# Substitutions in an antibody against an acylphosphatase-like protein

The target was an acylphosphatase-like domain-containing protein from a marine sediment metagenome, and the binder was an antibody Fv.

Target sequence: MKKEEIDNKKKNTKKARAHLLISGRVQGVAFRYYTIDMAQSLGIKGWVKNCWDGNVEIVMEGEEDKVKELINWCYRGPGSAIVEKVDIEWEKYRGEFNSFGIRG

Starting antibody: VH: EVQLVESGGGLVQPGGSLRLSCAASGFSISSSIIHWVRQAPGKGLEWVGAINLSLGRINYADSVKGRFTISADTSKNTAYLQMNSLRAEDTAVYYCARFKSPLTRYSGDYWGQGTLVTVSS VL: DIQMTQSPSSLSASVGDRVTITCRASQVNRFRLAWYQQKPGKAPKLLIYAASNLQSGVPSRFSGSGSGTDFTLTISSLQPEDFATYYCQQSGDSTDTFGQGTKVEIK

Co-folded model of the target and the binder:
């Protein structure tokens, strides 16, 4: 196979959906707003929410590579955040979102 | 050993008041979320309210809001449910339950045995 | 906020049967979905948390599944000690809701 064909076959065009629960000092640090900016730049749709228990919850849909990039950022979060744990559930892609915004 | 023990139940007339206690041992309530759940005789489980002590947050079911108050005394490792303006439909066994870890914060992994409140003339 | 519809309200089954109980939630939230068993005169016992995780000490014949708004508790081979009432539970943002319960009886 030509190098270009091999490189194209390595390209991941698969759609993915991930549901995240983020624990730590993650509320009151603009986590939601930075997440929106990142998601929009990555073409990711879904939502981000501050939970009553102090966690941040995210549902994201998009290209798998881009979803993984946003997840990687969530391990660090904004500069003022202290992310202690990221729990991830991969779900069936539904294509149900038109934008990425704050829920609740 | 984690334990929760409810107390303070009894017979009370409509319009009366009772205070229930949920004494915890084997863990600190200051790092947990304590839920109150009730069950009327022969009926299902009904959530009453919860206190998140680490964040200072309290919430109630619509059916009891304005009449019931949840509080805690961390020095006694005890949560309380103050019930005012009691009605016949408040007759139930009242449980307290612990919700703790990030995933199990949404699930009661330890429950007390319950205390019966009967509201009757 | 969250509305829970649990079905059936009761069922009769024989020892060894596969039993399936369904819970429909108004919101999609696998992290917040739990199943409990309750026997008469006893407190509820947690079986499944986060939709599919088996609580420590619970027999492996119990399993949880589902996605979207539909969640299922399955008992793969019903045992005599499994005759009880089962509840699903899901928290919303700051409130919790229980299903109405399913009583599992001996046929």
């Amino acid at each position: 196979m030509k190098k270009e064909e091999i490189d194209n076959k390595k390209k991941n065009t698969k759609k993915a959906r991930a549901h995240l629960l983020i624990s730590g000092r993650v509320q009151g640090v603009a986590f939601r707003y930075y997440t929106i900016d990142m998601a929009q730049s990555l073409g990711i749709k879904g939502w981000v929410k501050n939970c009553w228990d102090g966690n941040v919850e995210i549902v994201m849909e998009g290209e798998e590579d881009k979803v993984k990039e946003l997840i990687n950022w969530c391990y660090r979060g904004p500069g003022s955040a202290i992310v202690e744990k990221v729990d991830i559930e991969w779900e069936k892609y539904r294509g149900e979102f038109n934008s990425f915004g704050i829920r609740g | 050993e984690v334990q929760l023990v409810e107390s303070g139940g009894g017979l009370v007339q409509p319009g009366g008041s009772l205070r229930l206690s949920c004494a915890a041992s084997g863990f600190s309530i200051s790092s947990s979320i304590i839920h109150w759940v009730r069950q009327a005789p022969g009926k299902g489980l009904e959530w009453v309210g919860a206190i998140n002590l680490s964040l200072g947050r309290i919430n109630y079911a619509d059916s009891v809001k304005g009449r019931f108050t949840i509080s805690a005394d961390t020095s006694k490792n005890t949560a309380y449910l103050q019930m005012n303006s009691l009605r016949a439909e408040d007759t139930a066994v009242y449980y307290c339950a612990r919700f703790k870890s990030p995933l199990t914060r949404y699930s009661g992994d330890y429950w007390g045995q319950g205390t019966l409140v009967t509201v009757s003339s | 906020d969250i509305q829970m519809t649990q079905s059936p309200s009761s069922l009769s089954a024989s020892v060894g049967d596969r039993v399936t109980i369904t819970c429909r939630a108004s919101q999609v939230n696998r992290f917040r979905l739990a199943w409990y068993q309750q026997k008469p005169g006893k407190a509820p016992k947690l079986l499944i948390y986060a939709a599919s995780n088996l609580q420590s000490g619970v027999p492996s014949r119990f399993s949880g599944s589902g996605s979207g708004t539909d969640f299922t508790l399955t008992i793969s081979s019903l045992q005599p000690e499994d005759f009880a009432t089962y509840y699903c539970q899901q928290s919303g943002d700051s409130t919790d809701t229980f299903g109405q319960g399913t009583k599992v009886e001996i046929k």

The prefixes H: and L: mark the antibody's heavy and light chains, and unprefixed residues belong to the target. Numbering is sequential along each chain. All structures and outcomes here were predicted by a model, and none was tested experimentally.

The site combined a β-sheet surface with a loop carrying Trp52 and Asp53. In the starting design, CDR-L1 lay against the strands around His19, Leu21, Glu57 and Glu89. CDR-H1, CDR-H2 and CDR-L3 gathered around Trp52, while CDR-H3 reached Leu21 and Asp53. Each step was made on the best design so far and compared with it.

## Step 1: L:Arg30Phe/L:Arg32Glu

These CDR-L1 arginines formed salt bridges, L:Arg30 with Glu89 and L:Arg32 with Glu57, although the latter also lay near the positive Lys49. Predicted affinity was far lower after their replacement, and the pair was discarded. The model could not place the variant reliably. Removing both positive charges and adding a carboxylate probably suited this acidic patch poorly.

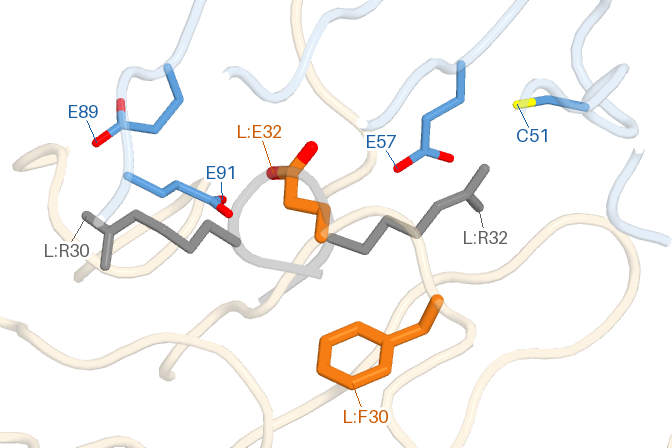
L:Arg30Phe/L:Arg32Glu superposed on the earlier pose near Glu57 and Glu89, with old side chains in gray, new ones in orange and target residues in blue. In every panel, a dashed line is a polar contact in that particular model; only those that persist from model to model count as bonds in the text.

## Step 2: H:Asn52Leu/L:Asn53Ser

H:Asn52 in CDR-H2 rested against Trp52, whereas L:Asn53 in CDR-L2 had no consistent target contact. The pair was predicted to be beneficial and was carried forward. H:Leu52 packed against both Trp52 and Asp53, and L:Ser53 still made no contact. A nonpolar side chain beside the indole ring is the likelier explanation, though neither substitution was tested alone.

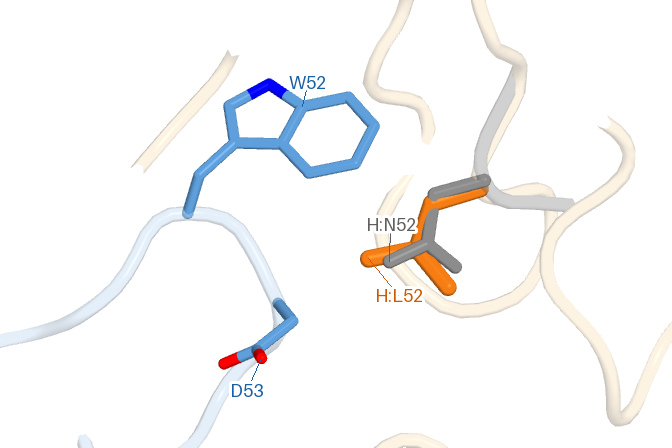
H:Asn52Leu beside Trp52 and Asp53.

## Step 3: H:Leu103Met/L:Phe31Tyr

H:Leu103 in CDR-H3 only grazed Ser23 and Glu84, but L:Phe31 in CDR-L1 lay across His19, Leu20, Leu21, Asp87, Ile88 and Glu89. The variant was much less likely to bind, by the model, and was dropped. Its pose was uncertain. The closely packed phenylalanine site may have had no room for a hydroxyl group.

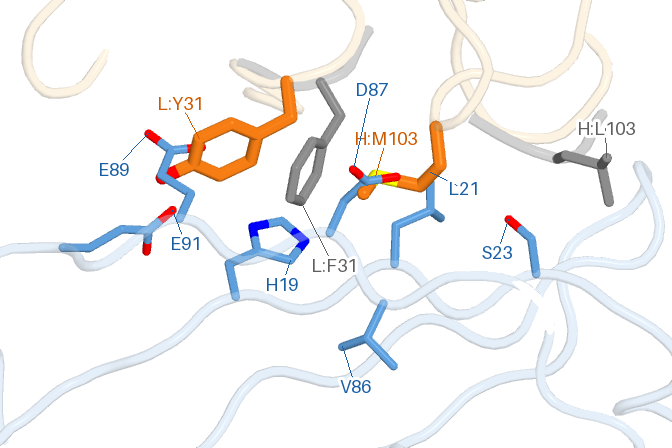
L:Phe31Tyr/H:Leu103Met superposed on the earlier pose near His19, Leu21, Ser23 and Asp87.

## Step 4: H:Pro102Ser/L:Asn29Leu

H:Pro102 in CDR-H3 brushed Ser23, and L:Asn29 in CDR-L1 hydrogen-bonded to Glu57. Replacing them was expected to reduce affinity greatly, so both were retained. No dependable pose emerged. Leucine cannot donate a side-chain hydrogen bond to a carboxylate, and losing proline may also have loosened CDR-H3.

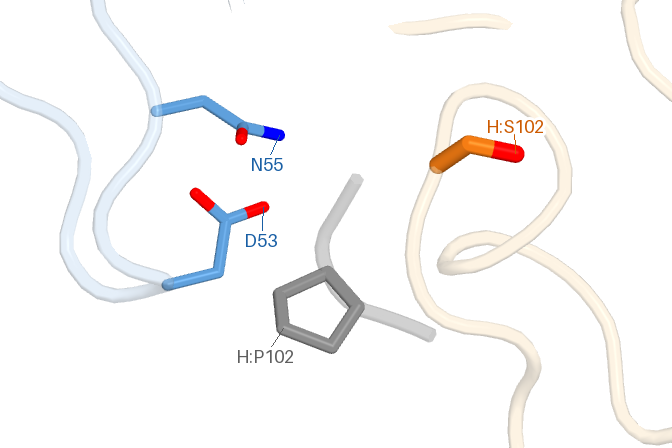
H:Pro102Ser superposed on the earlier pose near Asp53 and Asn55.

## Step 5: H:Leu52Val/H:Leu55Phe

Both leucines were in CDR-H2, where H:Leu52 packed against Trp52 and Asp53 and H:Leu55 lightly touched those residues and Gly54. The result was a much poorer predicted binder and was set aside. Without a reliable pose, the cause remained open: valine may have been too short, or phenylalanine too bulky.

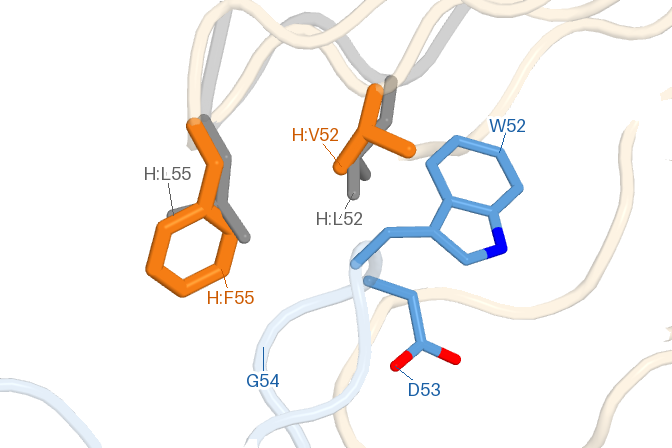
H:Leu52Val/H:Leu55Phe beside Trp52, Asp53 and Gly54.

## Step 6: H:Leu103Arg/L:Arg30Pro

H:Leu103 sat at the fringe near Ser23 and Glu84, while L:Arg30 packed against Glu89 and formed a salt bridge with it. The pair was predicted to be neutral and was not adopted. H:Arg103 remained marginal, and L:Pro30 kept the packing without the charge. The Glu89 salt bridge therefore seemed dispensable, unless the other substitution offset its loss.

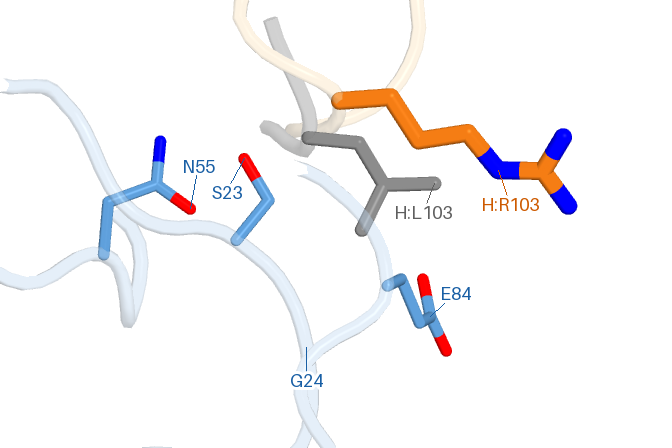
H:Leu103Arg near Ser23, Asn55 and Glu84.

## Step 7: H:Leu103His/L:Arg32Tyr

H:Leu103 made only glancing contacts, and L:Arg32 was paired with Glu57. Predicted affinity was higher, and this variant became the best design so far.

H:His103 had no steady contact, but L:Tyr32 packed on Leu21 and hydrogen-bonded to Asp53 and Asn55. Elsewhere, H:Arg57 gained a hydrogen bond to Gln27 and L:Asn29 packed on Glu57, while L:Ser94 left Trp52. Tyrosine plausibly suited this mixed surface by offering a ring to the leucine and a hydroxyl to its polar neighbors.

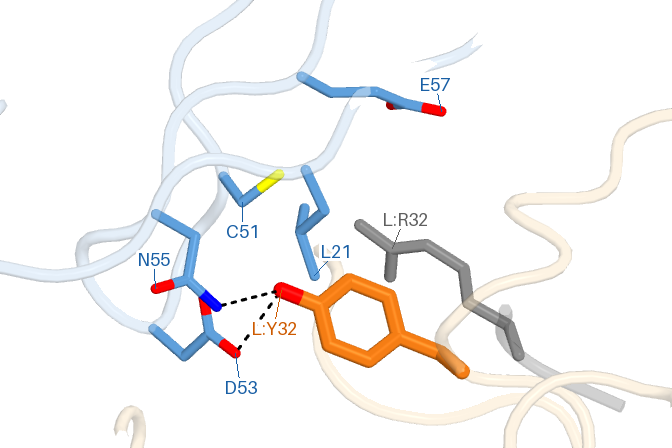
L:Arg32Tyr among Leu21, Asp53, Asn55 and Glu57.

## Step 8: H:Leu52Val/L:Asn29Gln

H:Leu52 spanned Trp52 and Asp53, and L:Asn29 both packed against and hydrogen-bonded to Glu57. The substitutions were predicted to be strongly deleterious and were rejected. H:Val52 reached only Trp52, and L:Gln29 lost the hydrogen bond. H:Ile33 also moved its contact from Trp52 to Asp53, and H:Arg105 lost a salt bridge with Asp87. Although both changes were conservative, side-chain length apparently mattered at one or both positions.

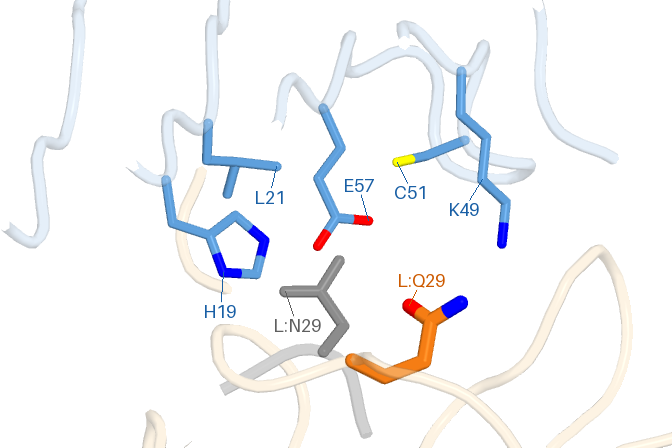
L:Asn29Gln near Leu21, Lys49 and Glu57.

## Step 9: H:Arg105Tyr/L:Tyr32Asn

H:Arg105 in CDR-H3 paired with Asp87 while lying close to the like-charged Lys85. L:Tyr32 linked Leu21, Asp53 and Asn55. By the model, this variant was far less likely to bind, and it was abandoned. Its placement was unreliable. Asparagine probably lacked tyrosine's reach and packing surface, and removing the arginine may have added to the cost.

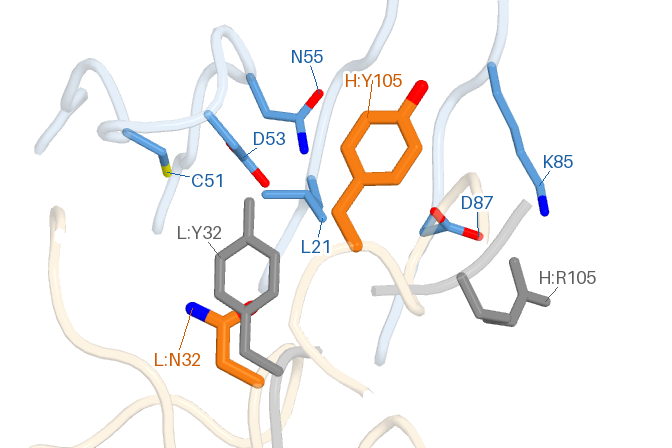
H:Arg105Tyr/L:Tyr32Asn superposed on the earlier pose near Leu21, Asp53, Asn55, Lys85 and Asp87.

## Step 10: H:Thr104Asn/L:Phe31Lys

H:Thr104 in CDR-H3 had no regular partner on the target, whereas L:Phe31 covered the strands around Leu21 and Ile88. Predicted affinity fell sharply, and neither substitution was kept. The model found no convincing pose. Despite the acidic residues nearby, a flexible, charged lysine was probably a poor replacement for a flat ring.

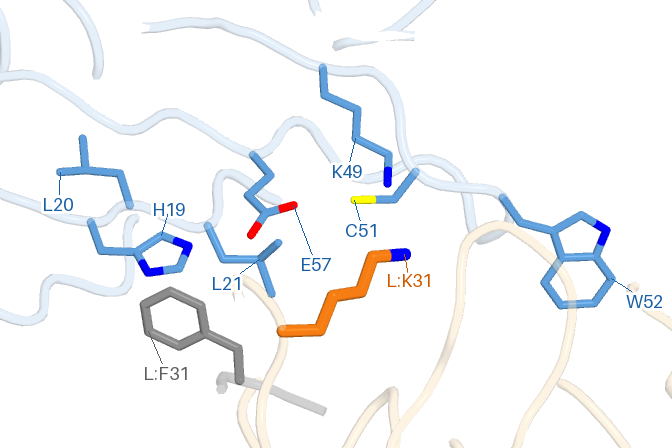
L:Phe31Lys superposed on the earlier pose near His19, Leu20 and Leu21.

## Step 11: H:Ala50Met/H:Leu55Gln

In CDR-H2, H:Ala50 packed on Trp52, and H:Leu55 skimmed Asp53 and Gly54. The pair was expected to reduce affinity substantially and was dropped. H:Met50 still touched Trp52, H:Gln55 packed on Asp53, and the L:Gly92 backbone gained a hydrogen bond to Trp52. However, H:Arg57 lost its bond to Gln27, and H:Asn59 lost Trp52. The larger methionine may have disturbed the residues surrounding the indole.

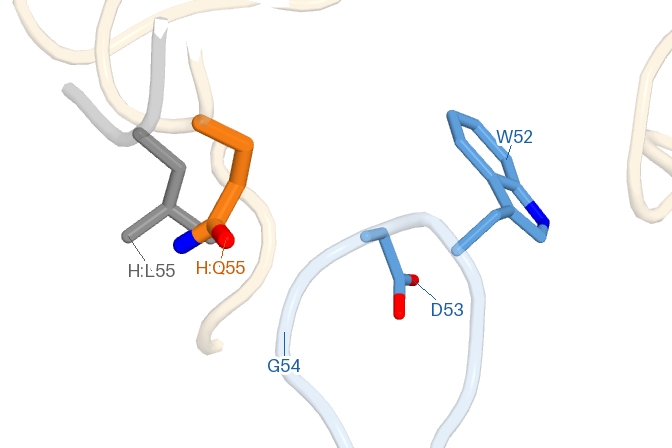
H:Leu55Gln beside Trp52, Asp53 and Gly54.

## Step 12: H:Ala50Arg/H:Arg57Ile

H:Ala50 and H:Arg57 both lay against Trp52, and the arginine also hydrogen-bonded to Gln27 and the Trp52 backbone. This variant was a far poorer predicted binder and was discarded. Its pose shifted: H:Arg50 touched Trp52, but H:Ile57 scarcely did, and H:Leu52 and H:Asn59 lost the ring. New contacts with Leu21 and Asn55 evidently did not compensate. Crowding at H:50 and the missing hydrogen bonds could both have contributed.

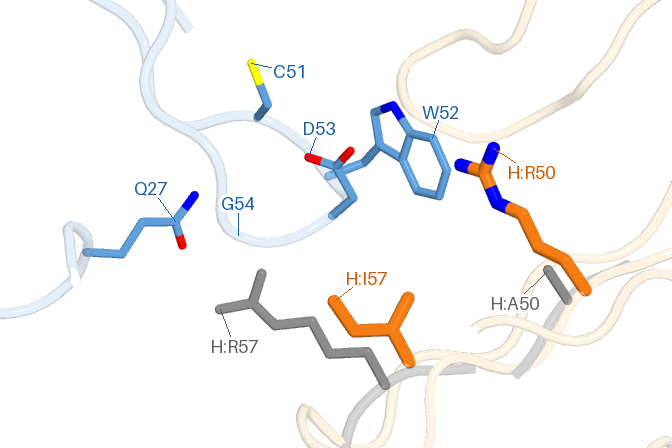
H:Arg57Ile/H:Ala50Arg around Gln27, Trp52 and Asp53.

## Step 13: H:His103Gly/H:Tyr106Ser

Within CDR-H3, H:His103 had no steady contact, while H:Tyr106 packed on Leu21 and Asn55 and hydrogen-bonded to Ser23. Shrinking both was expected to enhance affinity, and the variant became the best design so far.

H:Gly103 lightly touched Ser23, Lys85 and Asp87, and H:Ser106 made no steady contact. H:Pro102 now packed on Leu21, and L:Asp93 on Lys49. H:Arg105 lost both its Asp87 salt bridge and its unfavorable proximity to Lys85. The contacts did not fully explain the gain, but a slimmer loop may have settled more easily against the sheet.

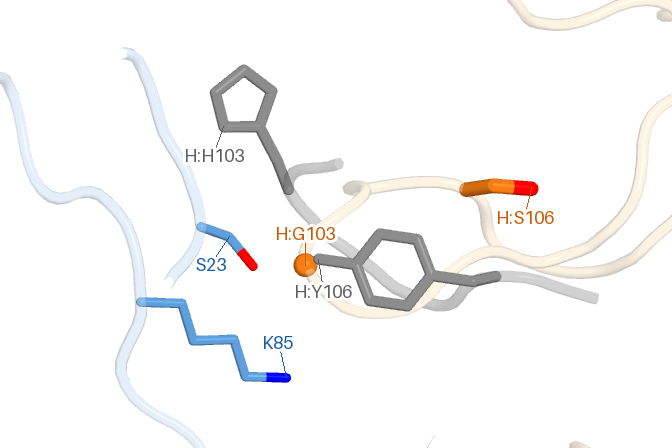
H:Tyr106Ser/H:His103Gly near Ser23 and Lys85, with the earlier binder superposed on the variant's pose.

## Step 14: H:Arg57Ser/L:Asp93Arg

H:Arg57 packed on Trp52 and hydrogen-bonded to Gln27 and the backbones of Cys51 and Trp52. L:Asp93 in CDR-L3 formed a salt bridge with Lys49. The pair was predicted to be highly deleterious and was rejected. No trustworthy pose was obtained. Serine was probably too short to maintain the arginine's bonds, and the charge reversal would have set a positive group against Lys49.

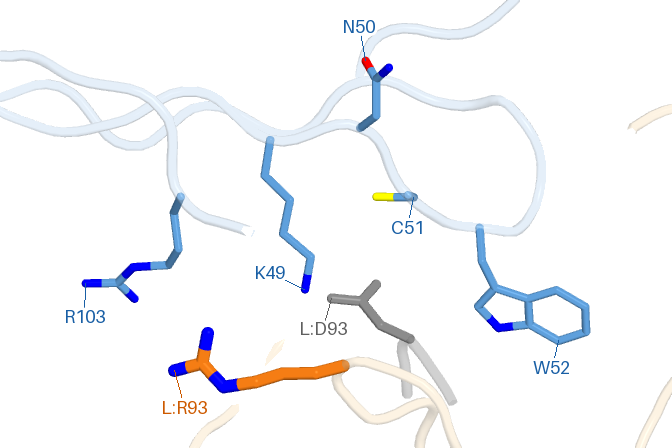
L:Asp93Arg near Lys49 and Trp52.

## Step 15: H:Arg57Leu/L:Phe31Val

H:Arg57 held the Trp52 loop and Gln27, while L:Phe31 covered His19, Leu20, Leu21, Asp87 and Ile88. Predicted affinity was much lower, so both original residues stayed. The variant could not be positioned with confidence. Hydrophobicity alone was apparently insufficient, since leucine offers no side-chain hydrogen bonds and valine covers less surface than phenylalanine.

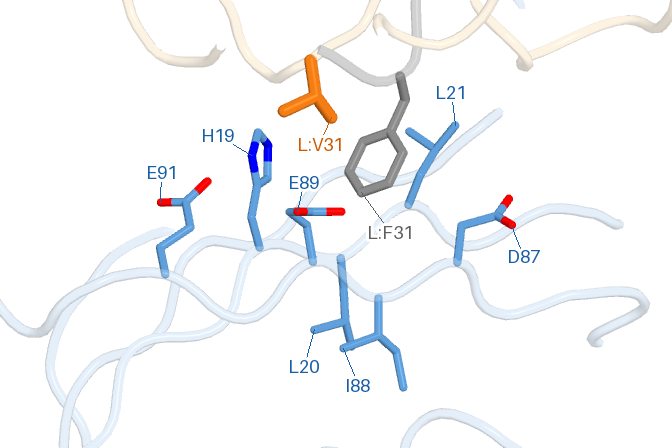
L:Phe31Val superposed on the earlier pose near His19, Leu21, Asp87 and Ile88.

## Step 16: H:Leu52Asn/L:Phe31Gln

H:Leu52, which packed on Trp52 and Asp53, reverted to asparagine, and glutamine replaced the L:Phe31 ring on the sheet. The model rated the variant much less likely to bind, and it was set aside. Its pose was poorly defined. Because the starting design had accommodated H:Asn52, loss of the ring was probably the larger problem.

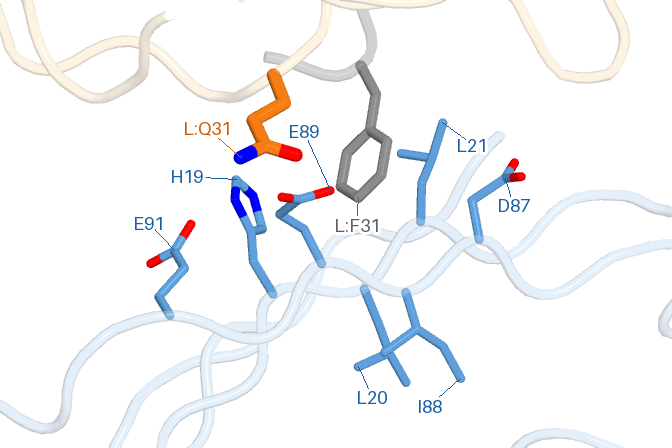
L:Phe31Gln superposed on the earlier pose near His19, Leu21, Asp87 and Ile88.

## Step 17: H:Ile51Gly/L:Asn29Ser

H:Ile51 in CDR-H2 made slight contact with Trp52, and L:Asn29 packed against and hydrogen-bonded to Glu57. The result was a poorer predicted binder and was not retained. L:Ser29 kept the hydrogen bond but not the packing, and H:Gly51 had no steady contact. L:Tyr32 gained Cys51, but H:Leu52 lost Asp53 and H:Arg57 lost its bond to the Cys51 backbone, suggesting that glycine had loosened CDR-H2.

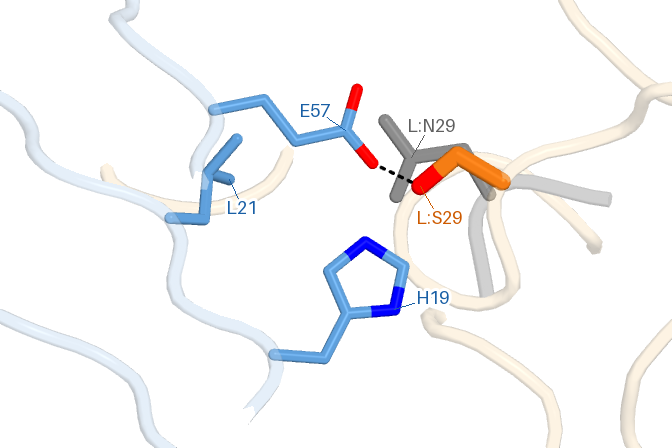
L:Asn29Ser near His19, Leu21 and Glu57.

## Step 18: L:Ser94Asp/L:Asp96Thr

Neither of these CDR-L3 residues had a consistent target contact. Changing them was expected to reduce affinity, and the pair was dropped. L:Asp94 packed on Trp52, L:Thr96 made no steady contact, and L:Asp93 lost its packing on Lys49. A carboxylate beside the indole may have been unfavorable, but the contacts gave no clear explanation.

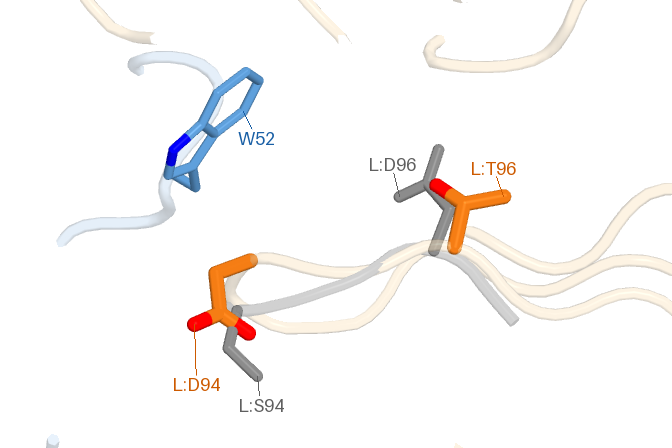
L:Ser94Asp/L:Asp96Thr near Trp52.

## The final design

The best design overall came from step 13. Relative to the start, it carried H:Asn52Leu/H:Leu103Gly/H:Tyr106Ser/L:Arg32Tyr/L:Asn53Ser. Its predicted affinity was far higher, and its interface was modeled with confidence.

Final antibody: VH: EVQLVESGGGLVQPGGSLRLSCAASGFSISSSIIHWVRQAPGKGLEWVGAILLSLGRINYADSVKGRFTISADTSKNTAYLQMNSLRAEDTAVYYCARFKSPGTRSSGDYWGQGTLVTVSS VL: DIQMTQSPSSLSASVGDRVTITCRASQVNRFYLAWYQQKPGKAPKLLIYAASSLQSGVPSRFSGSGSGTDFTLTISSLQPEDFATYYCQQSGDSTDTFGQGTKVEIK

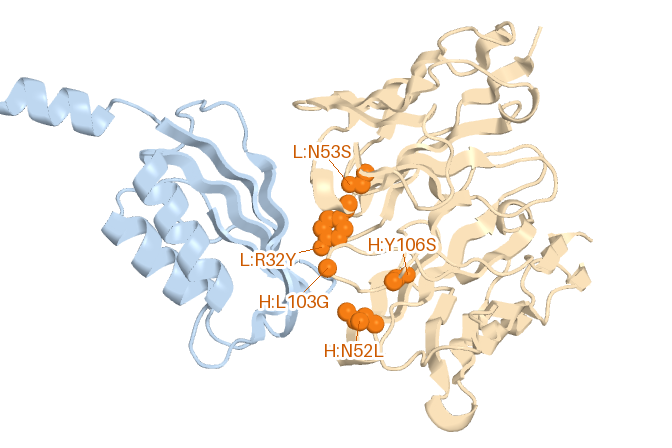
The final complex, with the target in pale blue, the binder in pale orange and side chains that differ from the start as orange spheres.

## What the predictions favor at this site

Because substitutions came in pairs, preferences at single positions remain inferences.

Around Trp52, the predictions favor close packing by H:Ile33, H:Asn59, a small H:Ala50 and a nonpolar H:Leu52. H:Arg57 adds the reach and hydrogen-bond donors needed for Gln27 and the loop backbone. Bulk at H:50, valine at H:52, glycine at H:51 and replacement of H:Arg57 are best avoided.

On the sheet, they favor two aromatic residues: L:Phe31 across His19, Leu21 and Ile88, and L:Tyr32 joining Leu21 to Asp53 and Asn55. Every variant that replaced either had much lower predicted affinity, even with tyrosine at L:31.

Among the polar contacts, they favor asparagine at L:29 for Glu57 and a negative charge at L:93 for Lys49. The salt bridges to Glu89 and Asp87 appear less important. In CDR-H3, the preferred arrangement has H:Pro102 on Leu21 and small residues at H:103 and H:106.